# Mutating a minibinder against a Prunus dulcis UDP-glycosyltransferase

The target was a UDP-glycosyltransferase superfamily protein from Prunus dulcis.

Target sequence: MDSTRELEPPPTSVCHVVSLPYPGRGHINPMMNLCKLLSSKKPDILITFVVTEEWHGFMGSDQKPHNIRFATVPNLIPSELVRANDILGFVEAVNTKLEAPVEQLLDRLEQPVSAIVADLDVVWATRVASRRNIPVASLWPMSPSVISGACIIT

Starting binder: MTAEERADEFNSLVFDVAIELLLLEDDDEPSSTILFVFDGPTTTYLIIIIRENDGKGKRIHIYIIRRRNN

Backbone model:
């Protein structure tokens, strides 16, 4: 079917979500917990949870739903094991070194990406989503004291 | 379906999940919060969802700040 397939738009419903957690302790698990609930509410969804090779190794035996899969990017940022020694350097590396590998990973996925859910501190995720014309939700599951301060200021 | 309609569908799904995540947290936790930003082509939403357990029961508070892009 030649011409009708060219005119048919891609599926518009949410069926493949890419998850972009911040690659640090305290950020990975909240994002995975959100993805597990998303999986249970929409069992026909595919979730691709993107982690560094290091974090994939840390998480290797954890149980997860069948519709959540890992995908990895190279270890191009400093190790979690030394992040506390240079927090600013770690942040700079995440901001400057992970966007391109994630873009390349997304280009290789066989299933079209419907949406991105990302940690708010993964600041380039909005650019990735914008280039692909897909929605992005950026989440920050942080302490109440930080949120209370934000509400007062606004 | 427009980009705005796709964003709205996704935002509703994530919002429902975020509410459920907060409701599943330990009853002993005095408060829990999720902050998220939805970026659509024309509109950005800042959404703050707070569960509080203040001795009178659990309450969910939702604050939505909306900004039109250009």
């Amino acid at each position: 079917m030649d011409s009708t397939r060219e005119l048919e738009p891609p599926p518009t419903s949410v069926c493949h979500v890419v998850s972009l957690p911040y690659p640090g302790r305290g950020h990975i698990n909240p994002m995975m917990n959100l993805c597990k609930l998303l999986s249970s509410k929409k069992p026909d969804i595919l979730i691709t949870f993107v982690v560094t090779e290091e974090w994939h190794g840390f998480m290797g035996s954890d149980q997860k739903p069948h519709n959540i899969r890992f995908a990895t990017v190279p270890n191009l940022i400093p190790s979690e094991l030394v992040r506390a020694n240079d927090i600013l350097g770690f942040v700079e590396a995440v901001n400057t070194k992970l966007e391109a590998p994630v873009e390349q990973l997304l280009d290789r996925l066989e299933q079209p990406v419907s949406a991105i859910v990302a940690d708010l501190d993964v600041v380039w995720a909005t650019r990735v989503a914008s280039r692909r014309n897909i929605p992005v939700a950026s989440l920050w599951p942080m302490s109440p004291s930080v949120i209370s301060g934000a509400c007062i200021i606004t | 379906m427009t980009a705005e309609e796709r964003a709205d569908e996704f935002n509703s799904l994530v919002f429902d999940v975020a509410i459920e995540l907060l409701l599943l947290e330990d009853d002993d936790e005095p408060s829990s919060t999720i902050l998220f930003v939805f970026d659509g082509p024309t509109t950005t939403y800042l959404i703050i969802i707070i569960r509080e357990n203040d001795g009178k029961g659990k309450r969910i508070h939702i604050y939505i700040i909306r900004r039109r892009n250009n």

All structures and binding effects here are computed predictions that only experiments could confirm.

## Step 1: E20D

On the binder's helix, E20 lay against target L37 and formed a salt bridge with target K41. Shortened to aspartate, it ranked better, and this variant became the parent sequence. D20 gave up L37 but held the salt bridge, suggesting that charge mattered more here than reach.

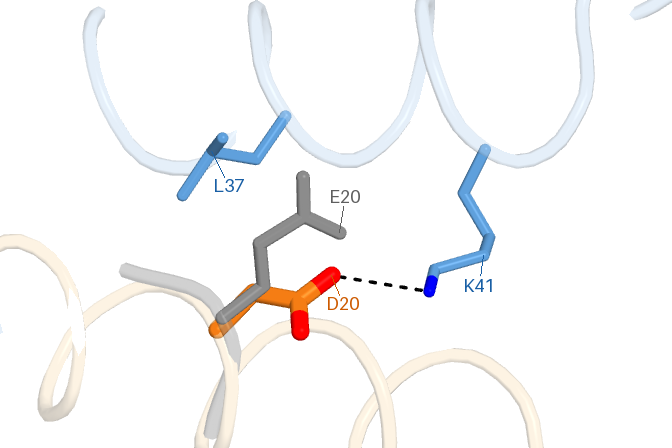
E20D beside target L37 and K41, with the old side chain gray, the new one orange and target residues blue. Only one of the repeated predictions is pictured each time, with dashes for its possible hydrogen bonds; the description keeps to bonds found in a majority of the models.

## Step 2: L21Q

The next helix residue, L21, also rested on target L37. The predicted effect of glutamine was negative, so leucine stayed. Q21 hydrogen-bonded to the backbone of target P30 and touched target L34 and L37, but binder F38 and D39 lost their packing against target P135 and V136. The local gain may have cost the binder's strand some of its fit.

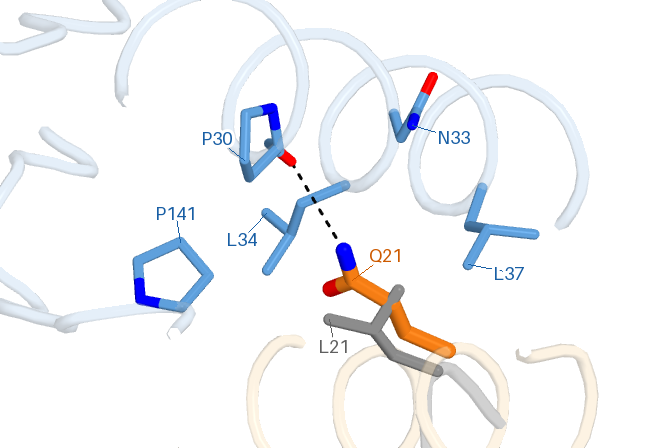
L21Q among target P30, N33, L34, L37 and P141.

## Step 3: E25A and D39I

Binder E25, in the loop, had no lasting target contact, while strand residue D39 packed and paired backbones with target V136. The double mutation ranked better and was kept. I39 preserved those interactions and added target T126, A25 grazed target V146, and binder E9 picked up target S13. Replacing a carboxylate beside a valine with a hydrophobic, strand-favoring residue plausibly helped, though neither mutation was tested alone.

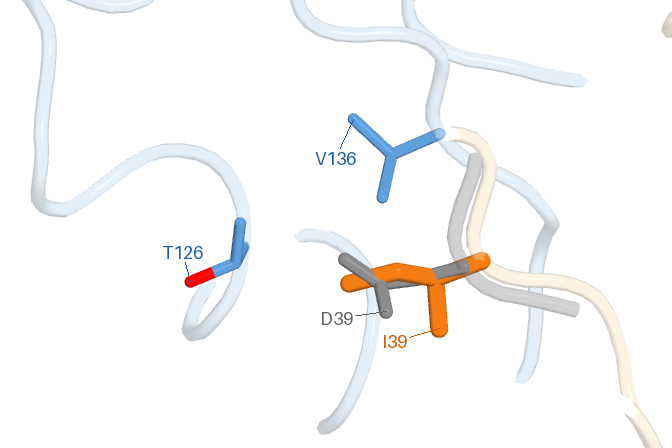
D39I next to target T126 and V136.

## Step 4: F36I

F36, on the binder's strand, leaned on target L139. Isoleucine had a positive predicted effect and entered the parent sequence. It met the same leucine, and binder E9 lost its packing with target S13, so the contacts offered no clear explanation. A β-branched residue may simply have suited the strand.

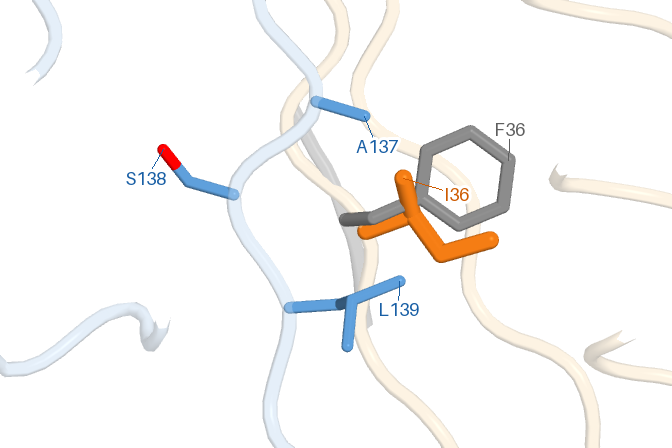
F36I alongside target A137, S138 and L139.

## Step 5: E29S and I39L

Binder loop residue E29 touched and hydrogen-bonded to target S145, and binder I39 sat against target T126 and V136. This pair ranked worse and was dropped. S29 had no stable partner, whereas L39 reproduced the isoleucine's contacts and binder V14 gained target L139. Either the lost hydrogen bond or leucine's weaker strand preference could have been responsible.

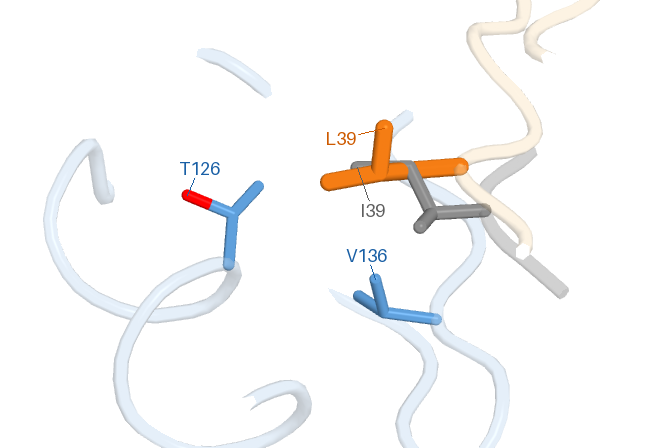
I39L with target T126 and V136.

## Step 6: V17A, L21Q and S32V

On the binder's helix, V17 contacted target L34, L37, L38 and K41, with binder L21 sharing L34 and L37. On its strand, S32 touched target P144. Together the mutations ranked better, and all were carried forward.

A17 let go of target L34 only. Q21 hydrogen-bonded to the backbone of target P30 while lying among target L34, L37, P141 and M142. V32 met target M142, and binder D20 gained target L37. Since L21Q alone had ranked worse, context apparently mattered: perhaps alanine let the helix settle and accommodate the glutamine, although V32 may also have contributed.

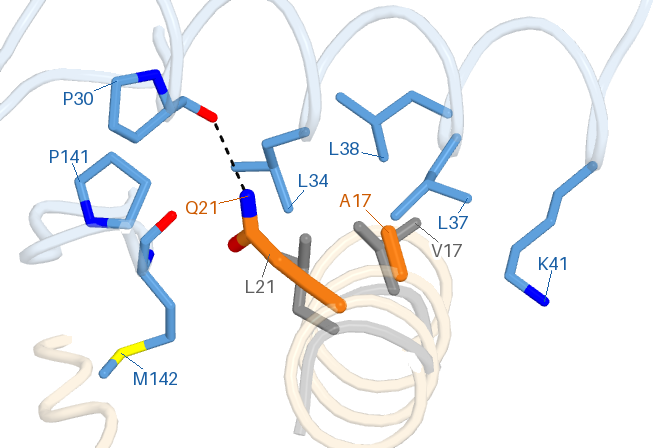
V17A and L21Q amid target P30, L34, L37, L38, K41, P141 and M142.

## Step 7: T33I

Binder T33, early in the strand, only brushed target M142. With isoleucine the design ranked worse, and threonine was retained. I33 made just glancing contact with target L139 and W140, so it probably added hydrophobic surface without burying it.

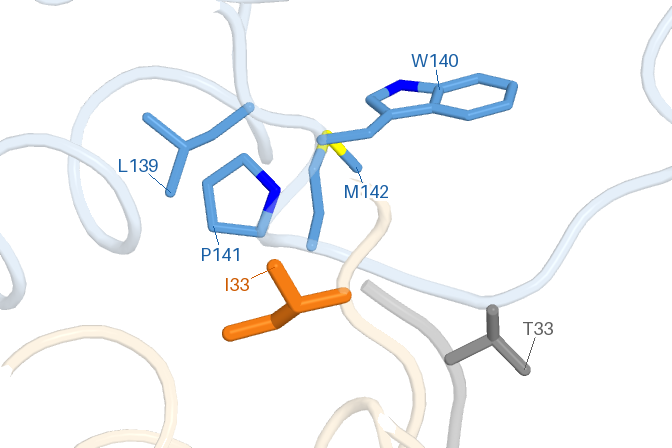
T33I near target L139, W140, P141 and M142.

## Step 8: E29L

In the binder's loop, E29 now rested on target P144. Leucine ranked about the same, leaving the parent sequence unchanged. L29 found no lasting contact, which suggested that touching P144 was worth little.

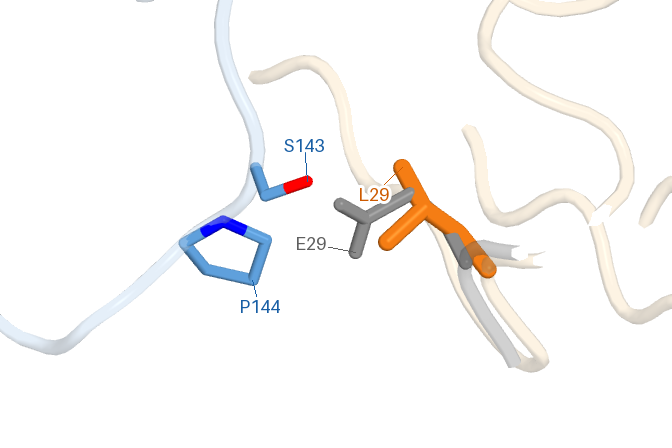
E29L near target S143 and P144.

## Step 9: V14P and Q21F

Binder V14 touched target A137 from mid-helix, and binder Q21 held the backbone of target P30 amid target L34, L37, P141 and M142. The predicted effect was strongly negative, and both mutations were discarded. The binder could not be placed reliably, so there were no new contacts to read. Proline lacks the amide hydrogen a helix needs and may have broken it, while phenylalanine may have crowded the glutamine's site.

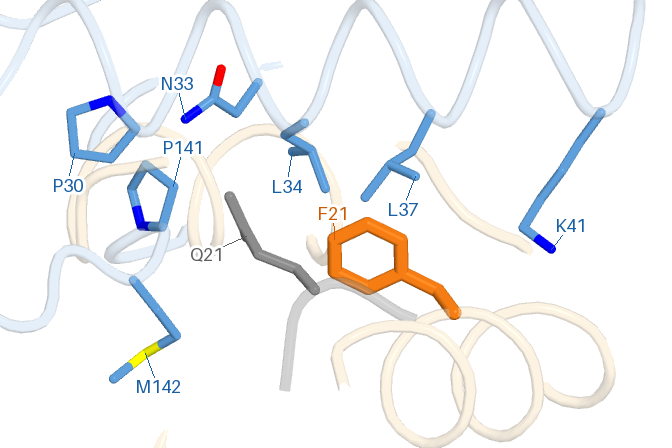
Q21F overlaid on the parent's pose, with target P30, N33, L34, L37, K41, P141 and M142.

## Step 10: F10P, L13M and I39R

Binder F10 reached from the helix into a hydrophobic pocket formed by target V14, V17, A115, I116, V117, P135, V136 and A137. Binder L13 touched target K42, and binder I39 lay on target T126 and V136. The variant ranked far worse and was set aside, with no trustworthy model of the complex. Proline would likely both empty the pocket and strain the helix, but the methionine and the charged arginine could have shared the blame.

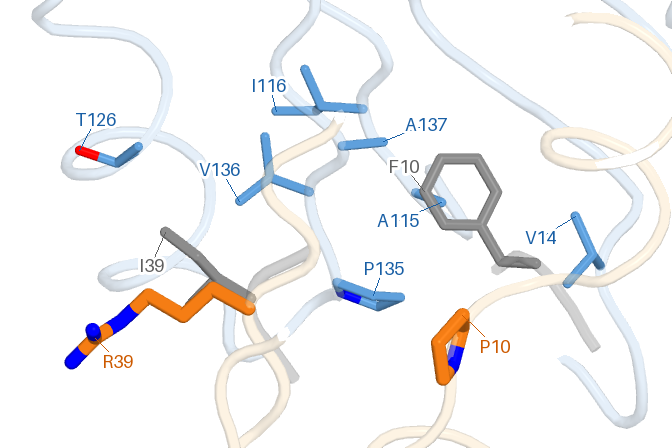
F10P and I39R superimposed on the parent's pose, with target V14, A115, I116, T126, P135, V136 and A137.

## Step 11: Q21L, E29G and V37A

Binder Q21 bonded to the backbone of target P30, binder E29 touched target P144, and strand residue V37 covered target L120 while pairing with target S138. The combination ranked worse and was not kept. L21 contacted target N33, L37 and P141 without the hydrogen bond, G29 had no persistent contact, and A37 retained the pairing but lost L120. Given the loop's tolerance in step 8, positions 21 and 37 seemed the likelier causes, though glycine could also have loosened the loop.

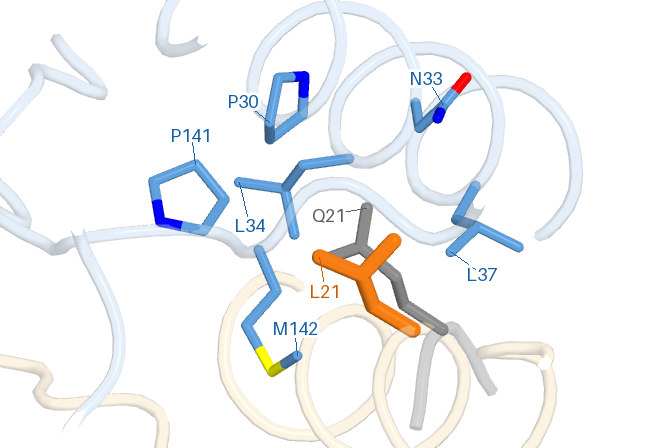
Q21L among target P30, N33, L34, L37, P141 and M142.

## Step 12: E9M and F10I

Beside the pocket-filling F10, binder E9 touched target S13 and V14, hydrogen-bonded to that valine's backbone and formed a salt bridge with target K42. Mutating both had a negative predicted effect, so the parent sequence stood. M9 merely lay against target C15 and K42, and I10 met target C15, V17, S114 and A115 but no longer P135 to A137. Binder R6 gained target S114, while binder E29 left target P144. Lost polar bonds and a less fully occupied pocket were both plausible costs.

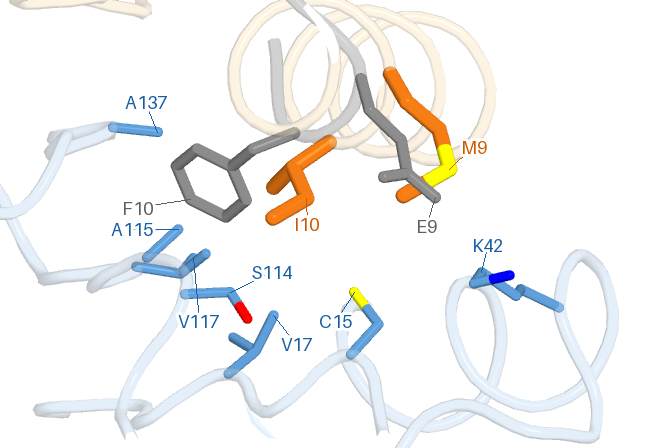
E9M and F10I with target C15, V17, K42, S114, A115, V117 and A137.

## Step 13: N11L and L35Q

Binder N11, on the helix, had no regular target partner, while strand residue L35 touched target L120 and W140 and paired with the latter's backbone. This variant ranked better and became the parent sequence. L11 stayed off the target and Q35 kept the leucine's contacts. Elsewhere, binder F38 gained target P135 and binder E29 lost target P144. These small changes did not clearly explain the result, although leucine generally favors a helix more than asparagine does.

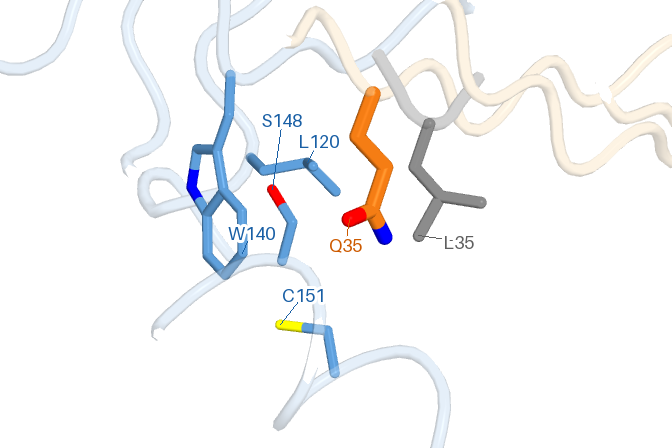
L35Q beside target L120, W140, S148 and C151.

## Step 14: E29L and V37I

Binder E29 now had no consistent target contact, and binder V37 still met target L120 and the backbone of target S138. The predicted effect was roughly neutral, and neither mutation was adopted. L29 remained unengaged and I37 made the valine's contacts, so the extra carbon apparently added little.

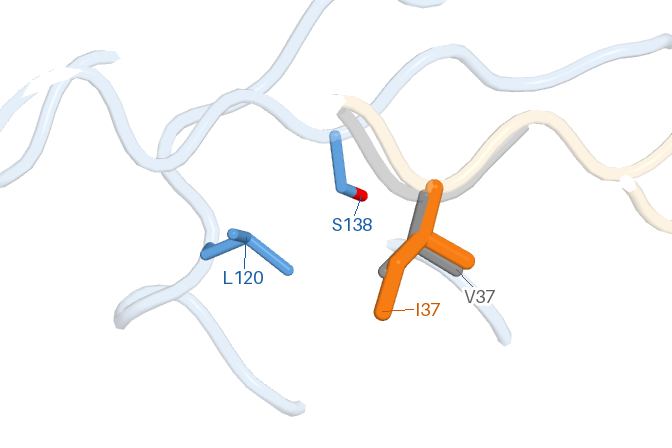
V37I next to target L120 and S138.

## Step 15: F38R

On the binder's strand, F38 lay over target P135 and A137. Arginine ranked far worse and was rejected. The binder shifted, with R38 hydrogen-bonding to target T126 and taking up the contacts with target L120 and S138 that had belonged to binder V37. That valine moved onto target L139, binder I36 reached target L120, and binder Q35 traded backbone pairing with target W140 for a different hydrogen bond to it. A charge probably suited the nonpolar patch so poorly that the strand slipped out of register.

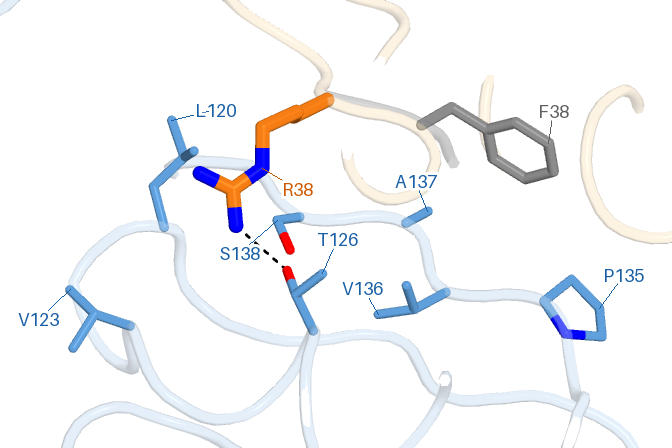
F38R with target L120, V123, T126 and P135 through S138.

## Step 16: A17I

Binder A17 faced target L37, L38 and K41 from the helix. The predicted effect of isoleucine was negative, and alanine stayed. I17 touched the same residues, but the binder moved: its Q21 lost the bond to target P30, its F10 left target P135 and its D20 left target L37. New contacts with target L38, M142 and G149 evidently did not compensate. The branched side chain likely displaced the helix, consistent with the reading of step 6.

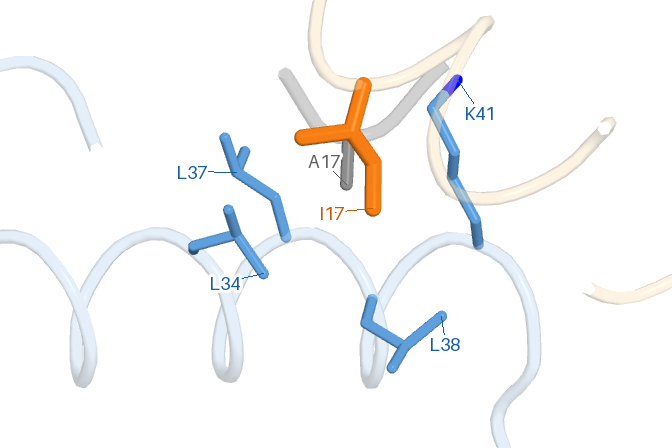
A17I facing target L34, L37, L38 and K41.

## Step 17: E29L

Binder E29, still without a stable target partner, was mutated to leucine in the current parent sequence. The ranking hardly moved, and glutamate remained. L29 did not engage the target either, and binder E9 lost its hydrogen bond to target S13 at no apparent cost.

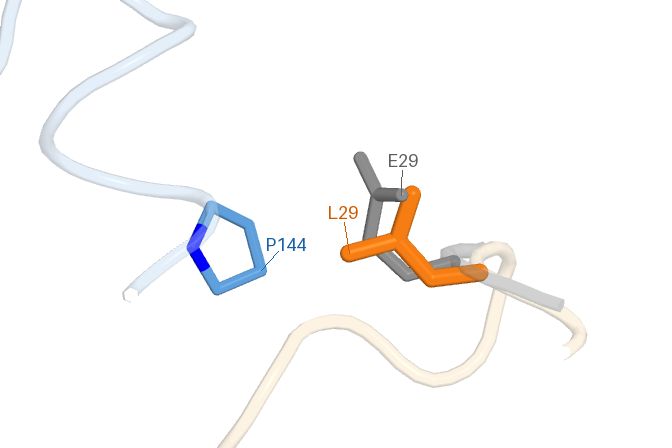
E29L near target P144.

## The resulting design

The best design came from step 13 and carried N11L, V17A, D20 in place of E20, L21Q, E25A, S32V, L35Q, F36I and D39I. It ranked far better than the starting binder, and its interface was predicted with confidence.

Final binder: MTAEERADEFLSLVFDAAIDQLLLADDDEPSVTIQIVFIGPTTTYLIIIIRENDGKGKRIHIYIIRRRNN

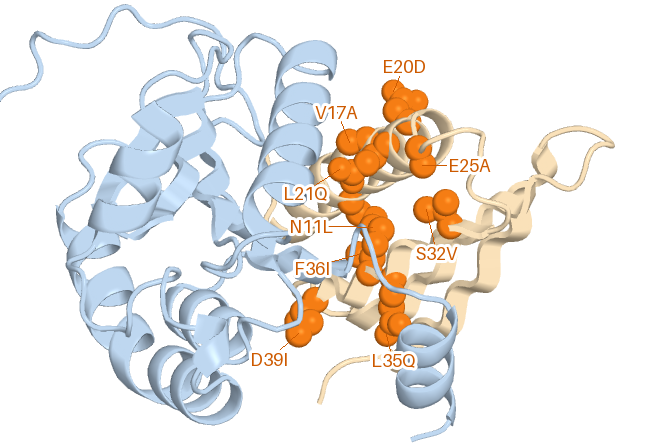
The whole final complex, with the target pale blue, the binder pale orange and side chains that differ from the start as orange spheres.

## What this target wants from a binder

The predictions favored a helix laid across hydrophobic target surface, plus a strand paired with the backbone of target V136, S138 and W140. On the binder's helix, they favored phenylalanine at 10 to fill the pocket and acidic residues at 9 and 20 facing target K42 and K41, with aspartate preferred at 20. Position 17 did best small. Glutamine at 21, bonded to target P30, was favored only when it arrived with binder A17 and V32.

On the binder's strand, the predictions favored isoleucine at 36, valine or isoleucine at 37, phenylalanine at 38 and isoleucine at 39, while 35 accepted glutamine. The preferences at 9, 10, 35, 37 and 39 rested on combined mutations and were less certain. Leucine at loop position 29 offered nothing.

The predictions argued against isoleucine at binder positions 17 and 33, and most strongly against arginine at 38 and the combinations that put proline in the helix.